# Antibody Fv designs against a Herbaspirillum YoeB family toxin

The target was a YoeB family toxin from a type II toxin-antitoxin system of Herbaspirillum. The site covered its N-terminal strand, the helices that follow, and neighbouring strands and loops.

Target sequence: MKLLLTPGAAEDLDFWQATDRPFAEKICRILRKLKHGQPLPGHQITQLPLNLHGLNAVRVSAEHRIVFERLRDDIIVHQCRFHI

Starting Fv: VH: QVQLVQSGAEVKKPGASVKVSCKASGYTSTGPSISWVRQAPGQGIEWMGWINQDLDVTNYAQKVQGRVTMTTDRSTSTAYMDLRSLRSDDTAVYYCARQIFSYSSSSNHLEHMEVWGQGTTVTVSS VL: DVVMTQSPLSLPVTLGQPASISCRSSQSLDSLPRPNGLNWFQQRPGQSPRRLIYKVSNRASGVPDRFSGSGSGTDFTLKISRVEAEDVGFYYCMQDLVLPITFGGGTKVEIK

Every structure and binding effect described here was computed, and none was measured. Residues are numbered sequentially along each chain, not by an antibody scheme. Each design was compared with the baseline, the best design up to that point.

## Design 1: heavy p.Ser33Ala + p.Asp54Ile

Heavy Ser33 in CDR-H1 grazed target Ala10 and Asp14, while Asp54 in CDR-H2 hydrogen-bonded to target Gln17 and, through backbone, Arg32. The predicted effect was negative. No reliable binding pose emerged, so neither mutation could be singled out.

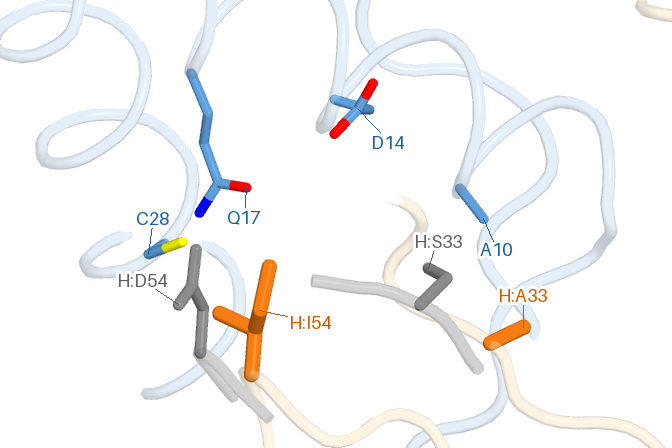
Heavy p.Ser33Ala + p.Asp54Ile near target Ala10, Asp14, Gln17 and Cys28, with old side chains gray, new ones orange and target residues blue. The close-ups each come from a single predicted structure, whose polar contacts are dashed; only those that persist from model to model count as bonds in the text.

## Design 2: light p.Pro33Phe + p.Gly37Met

In CDR-L1, light Pro33 lay against target Leu55 and His78, and Gly37 made no lasting contact. The pair was predicted to boost binding and became the baseline. Phe33 additionally reached target Val67 and Ile84, Met37 brushed target Glu11, and light Lys55 gained a salt bridge to that glutamate. Fuller coverage of a hydrophobic patch may have helped, though neither mutation was tested alone.

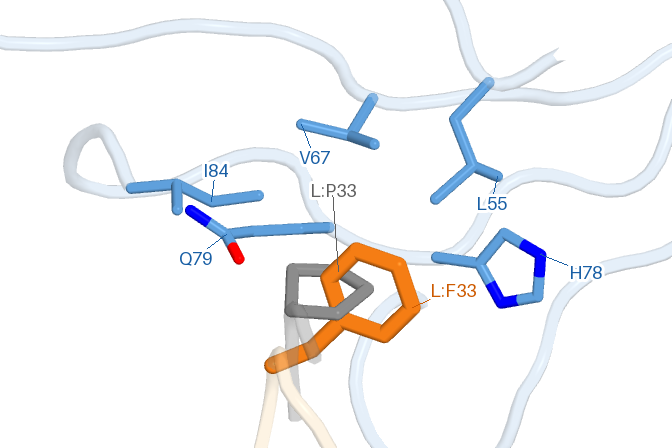
Light p.Pro33Phe with target Leu55, Val67, His78 and Ile84.

## Design 3: heavy p.Val57Met + p.Phe101Leu

Heavy Val57 in CDR-H2 touched target Leu3, and Phe101 in CDR-H3 covered target Asp14 and Ala18. Together the mutations were predicted to diminish binding. Met57 added target Lys35, but Leu101 lost Ala18, suggesting that the smaller side chain spanned the helix less well.

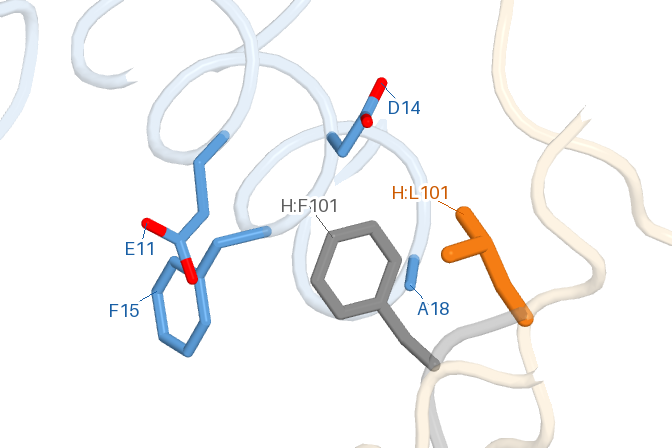
Heavy p.Phe101Leu with target Glu11, Asp14, Phe15 and Ala18.

## Design 4: heavy p.Thr30Ser

Heavy Thr30 in CDR-H1 had no persistent target contact. The predicted effect was neutral, and the baseline stood. Serine also stayed clear, so the missing methyl group probably mattered little.

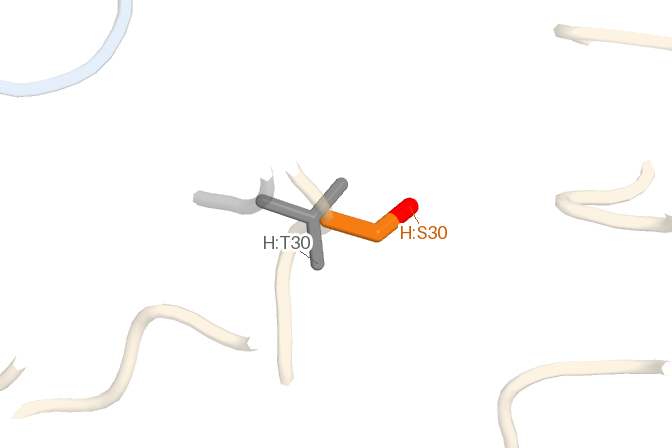
Heavy p.Thr30Ser, with no target residue close enough to draw.

## Design 5: heavy p.Thr30Leu + light p.Met37Leu

Heavy Thr30 sat off the interface, and light Met37 only skimmed target Glu11. Here the predicted effect was negative. Neither leucine engaged the target, and heavy Asn52 and Leu55 lost target Leu5 while other contacts formed. The cause may have been indirect.

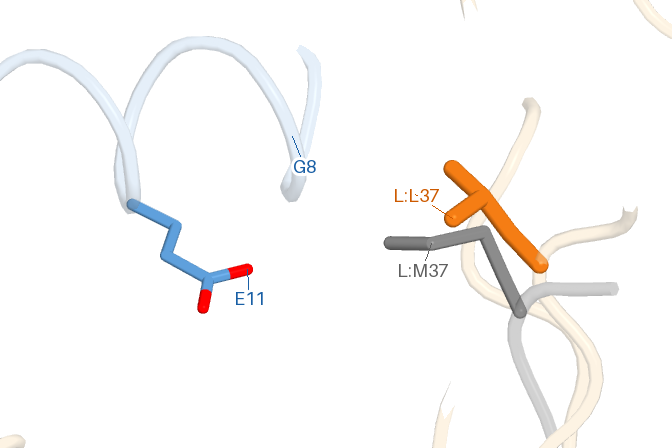
Light p.Met37Leu near target Gly8 and Glu11.

## Design 6: light p.Met37Gln

This mutation alone replaced light Met37, with its faint contact to target Glu11. It was predicted to boost binding and was carried forward. Gln37 made no stable target contact, so the contacts did not explain the gain.

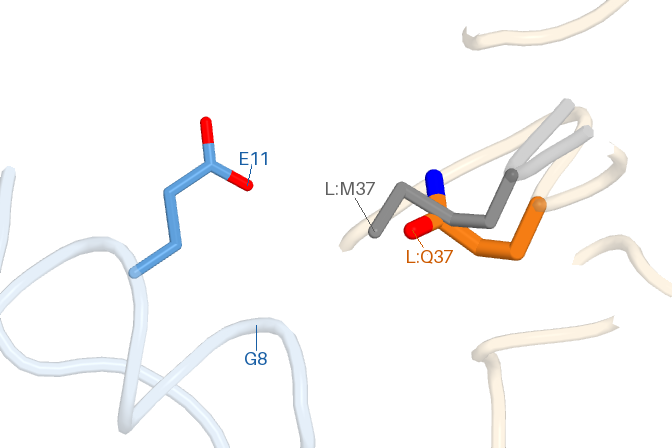
Light p.Met37Gln near target Gly8 and Glu11.

## Design 7: heavy p.Pro32Gly + light p.Val98Gln

Heavy Pro32 rested on target Asp14 and Gln17, while light Val98 in CDR-L3 grazed target Pro7. Predicted binding was about the same, leaving the baseline in place. Gly32 kept only a glancing contact with Asp14, and Gln98 stayed marginal. New contacts from heavy Asp54 to target Gln17 and heavy Leu55 to target Leu13 may have compensated.

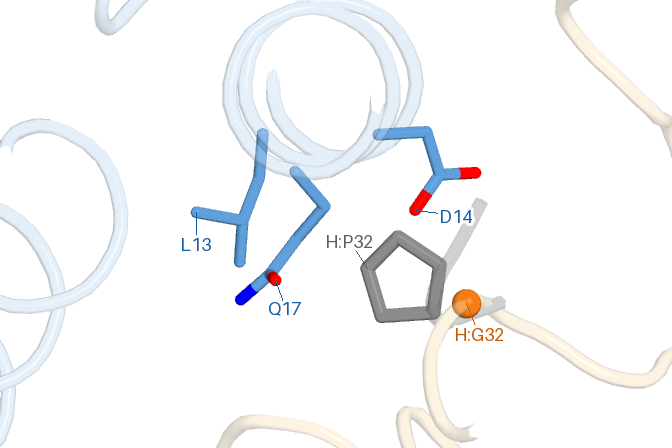
Heavy p.Pro32Gly with target Leu13, Asp14 and Gln17.

## Design 8: heavy p.Thr58Glu + light p.Arg34Tyr

Heavy Thr58 brushed target Lys2. Light Arg34 lay against target Gly8, hydrogen-bonded to its backbone and formed a salt bridge with target Asp12. The combination was predicted to diminish binding. Glu58 made no lasting contact, while Tyr34 touched target Gly8 and Gln79 and hydrogen-bonded to Asp12. Losing the charge pair and backbone bond was a plausible cause.

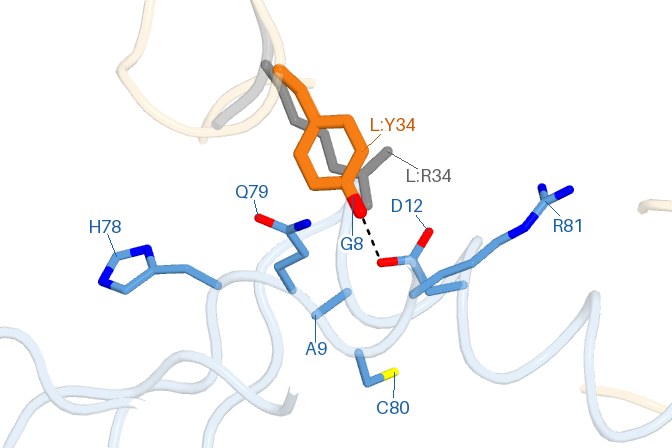
Light p.Arg34Tyr with target Gly8, Asp12 and Gln79.

## Design 9: light p.Phe33Met

In the baseline, light Phe33 contacted target Leu55, Val67 and His78. The predicted effect was neutral, and phenylalanine stayed. Met33 covered the same residues plus target Ile84, suggesting that this patch needed hydrophobic bulk more than a ring.

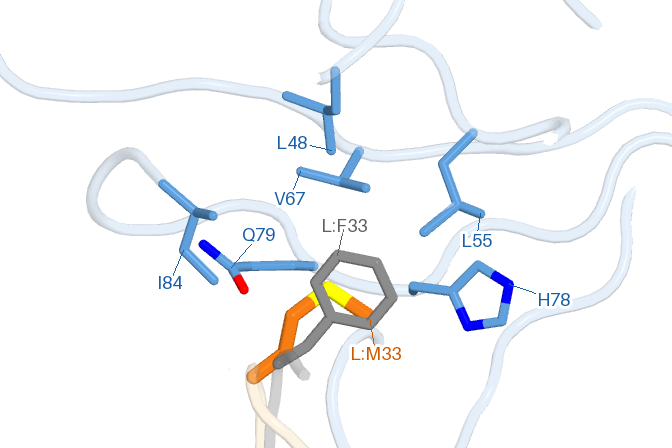
Light p.Phe33Met with target Leu55, Val67, His78 and Ile84.

## Design 10: heavy p.Asp54Ser + light p.Asp96Gln

Heavy Asp54 made a backbone hydrogen bond with target Arg32, and light Asp96 in CDR-L3 touched target Pro7. Their replacement had a negative predicted effect. Both contacts survived and light Leu32 gained target Leu52, so the contacts left the decline unexplained.

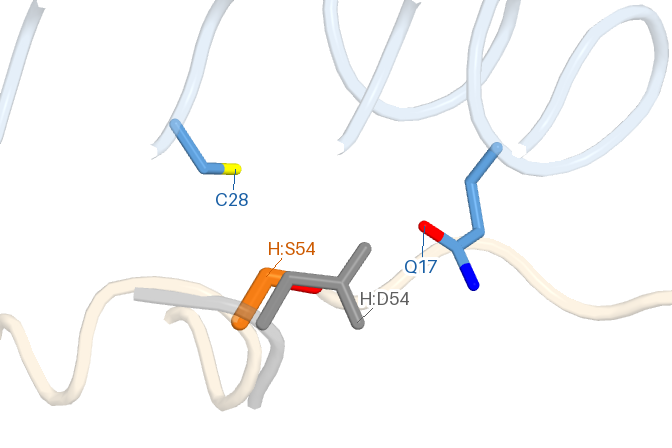
Heavy p.Asp54Ser near target Gln17 and Cys28.

## Design 11: light p.Phe33His

Light Phe33 again started against target Leu55, Val67 and His78. Histidine was predicted to diminish binding. It lost those contacts and touched only target Ile84. A smaller, polar ring probably suited this patch less well than phenylalanine or methionine.

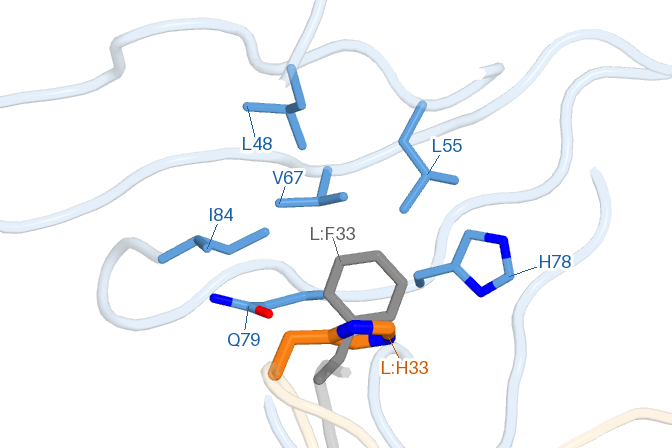
Light p.Phe33His with target Leu55, Val67, His78 and Ile84.

## Design 12: heavy p.Val57Lys + p.Gln99His

Heavy Val57 leaned on target Leu3, and Gln99 in CDR-H3 on target Asp14. The predicted effect was strongly negative, and the complex could not be modelled with confidence. A charge beside Leu3 or a rigid ring beside Asp14 might have been responsible.

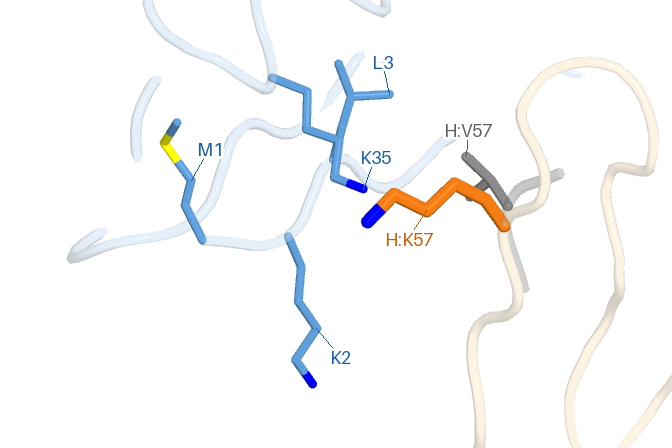
Heavy p.Val57Lys near target Met1, Lys2, Leu3 and Lys35.

## Design 13: heavy p.Gly31Asp + p.Gln99Arg

Heavy Gly31 in CDR-H1 skimmed target Asp14, which heavy Gln99 also contacted. The predicted effect was positive, making this the baseline. Arg99 formed a salt bridge with Asp14 and lay against target Glu11, while Asp31 grazed target Gln17. Heavy Asn52 and Asp54 gained hydrogen bonds to Gln17, though heavy Trp50 lost target Thr6 and Pro7. Matching the acidic helix face with a positive charge likely contributed, but the mutations were not separated.

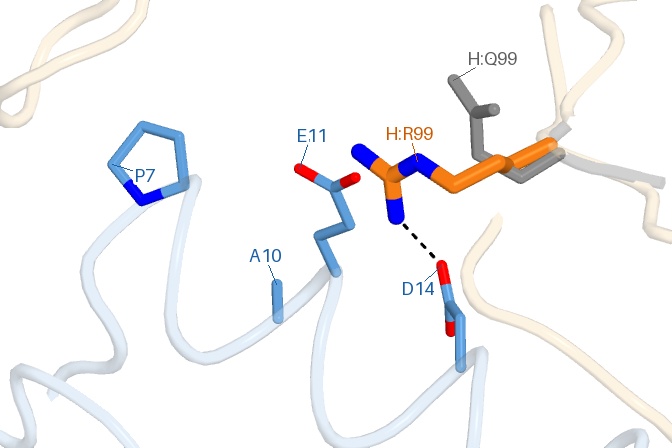
Heavy p.Gln99Arg with target Pro7, Ala10, Glu11 and Asp14.

## Design 14: heavy p.Leu55Val + p.Arg99Lys

Heavy Leu55 in CDR-H2 nestled among target Leu3, Leu5, Leu13, Cys28 and Leu31, while heavy Arg99 engaged target Glu11 and Asp14. These mutations were predicted to diminish binding sharply. Val55 retained only Cys28 and Leu31, and Lys99 held no steady contact. Hydrogen bonds from heavy Ser33 to target Asp14 and heavy Asn52 to target Gln17 also vanished. Both replacements were chemically conservative but shorter, so lost reach at either position could have been the cause.

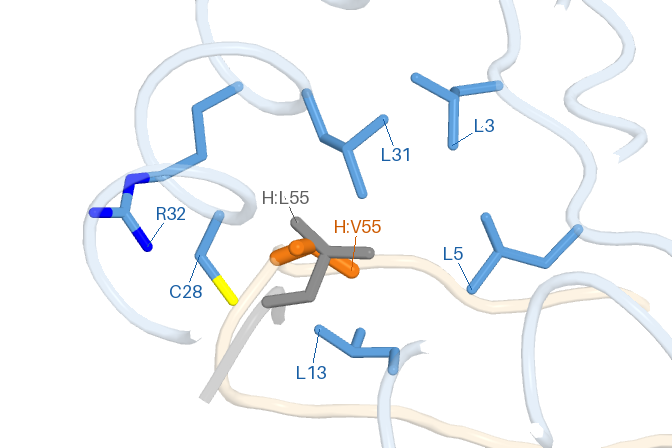
Heavy p.Leu55Val with target Leu3, Leu5, Leu13, Cys28 and Leu31.

## Design 15: heavy p.Asp54Met

Heavy Asp54 now had a hydrogen bond to target Gln17, a salt bridge to target Arg21 and a backbone bond with target Arg32. Methionine was predicted to boost binding and entered the baseline. It kept the backbone bond and stretched across target Gln17, Arg21, Ala24, Glu25 and Cys28. Heavy Asp31 took over the Arg21 salt bridge and gained a backbone bond with Gln17. A long, flexible side chain apparently covered this surface well without sacrificing the charge pair.

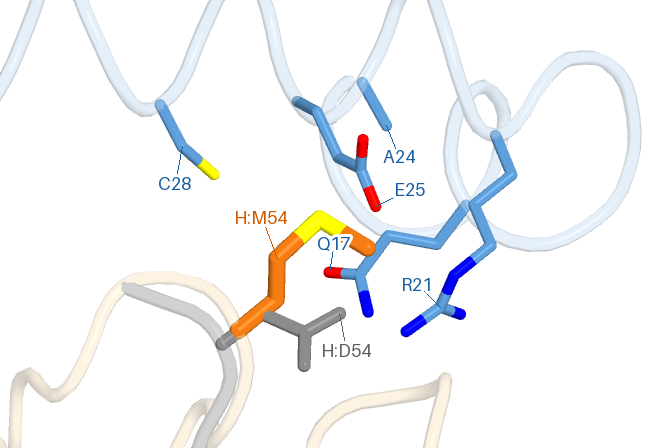
Heavy p.Asp54Met with target Gln17, Arg21, Ala24, Glu25 and Cys28.

## Design 16: heavy p.Asn59Asp

Heavy Asn59 in CDR-H2 hydrogen-bonded to the backbone of target Leu3 and Leu5 and touched target Leu4. The predicted effect was neutral, and the mutation was not kept. Asp59, lacking an amide donor, merely grazed Leu4, and heavy Val57 lost Leu3. Heavy Trp50 regained target Thr6 and Pro7, possibly offsetting those losses.

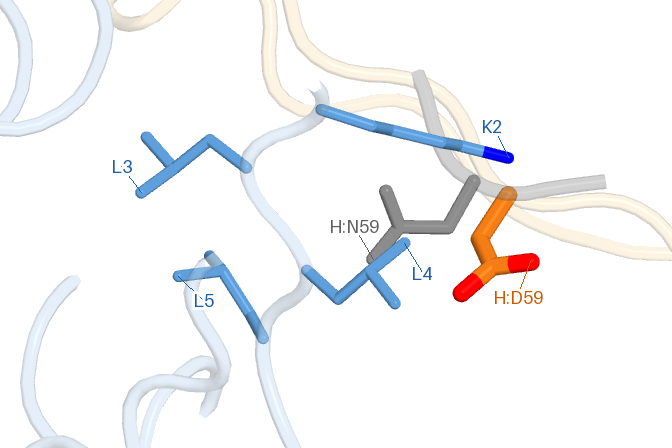
Heavy p.Asn59Asp with target Lys2, Leu3, Leu4 and Leu5.

## The final design

Design 15 was the best overall, combining heavy p.Gly31Asp + p.Asp54Met + p.Gln99Arg with light p.Pro33Phe + p.Gly37Gln. Its predicted binding was far better than that of the starting Fv, and its interface was modelled with confidence.

Final Fv: VH: QVQLVQSGAEVKKPGASVKVSCKASGYTSTDPSISWVRQAPGQGIEWMGWINQMLDVTNYAQKVQGRVTMTTDRSTSTAYMDLRSLRSDDTAVYYCARRIFSYSSSSNHLEHMEVWGQGTTVTVSS VL: DVVMTQSPLSLPVTLGQPASISCRSSQSLDSLFRPNQLNWFQQRPGQSPRRLIYKVSNRASGVPDRFSGSGSGTDFTLKISRVEAEDVGFYYCMQDLVLPITFGGGTKVEIK

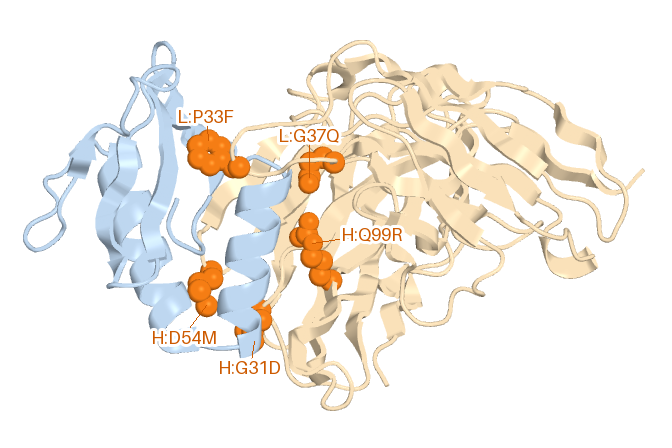
The whole final complex, target pale blue and binder pale orange, with side chains that differ from the start as orange spheres.

## What the predictions favored

The predictions favored hydrophobic side chains with enough reach: leucine at heavy 55 for the cluster around target Leu5 and Leu31, methionine at heavy 54 along target Gln17 to Cys28, and phenylalanine or methionine at light 33 over target Leu55, Val67 and His78. Heavy Trp50, Val57 and Phe101 supplied further packing.

The favored design also matched charges, pairing heavy Arg99 with target Asp14, light Arg34 with target Asp12, and heavy Asp31 with target Arg21. Glutamine was preferred at light 37 for reasons the contacts did not reveal.

The clearest choice to avoid was histidine at light 33. The largest predicted losses came from shortening heavy 55 and 99 together, and from combining lysine at heavy 57 with histidine at heavy 99. Designs that replaced light Arg34 or heavy Phe101 also fared worse, although each carried another mutation that could have shared the blame.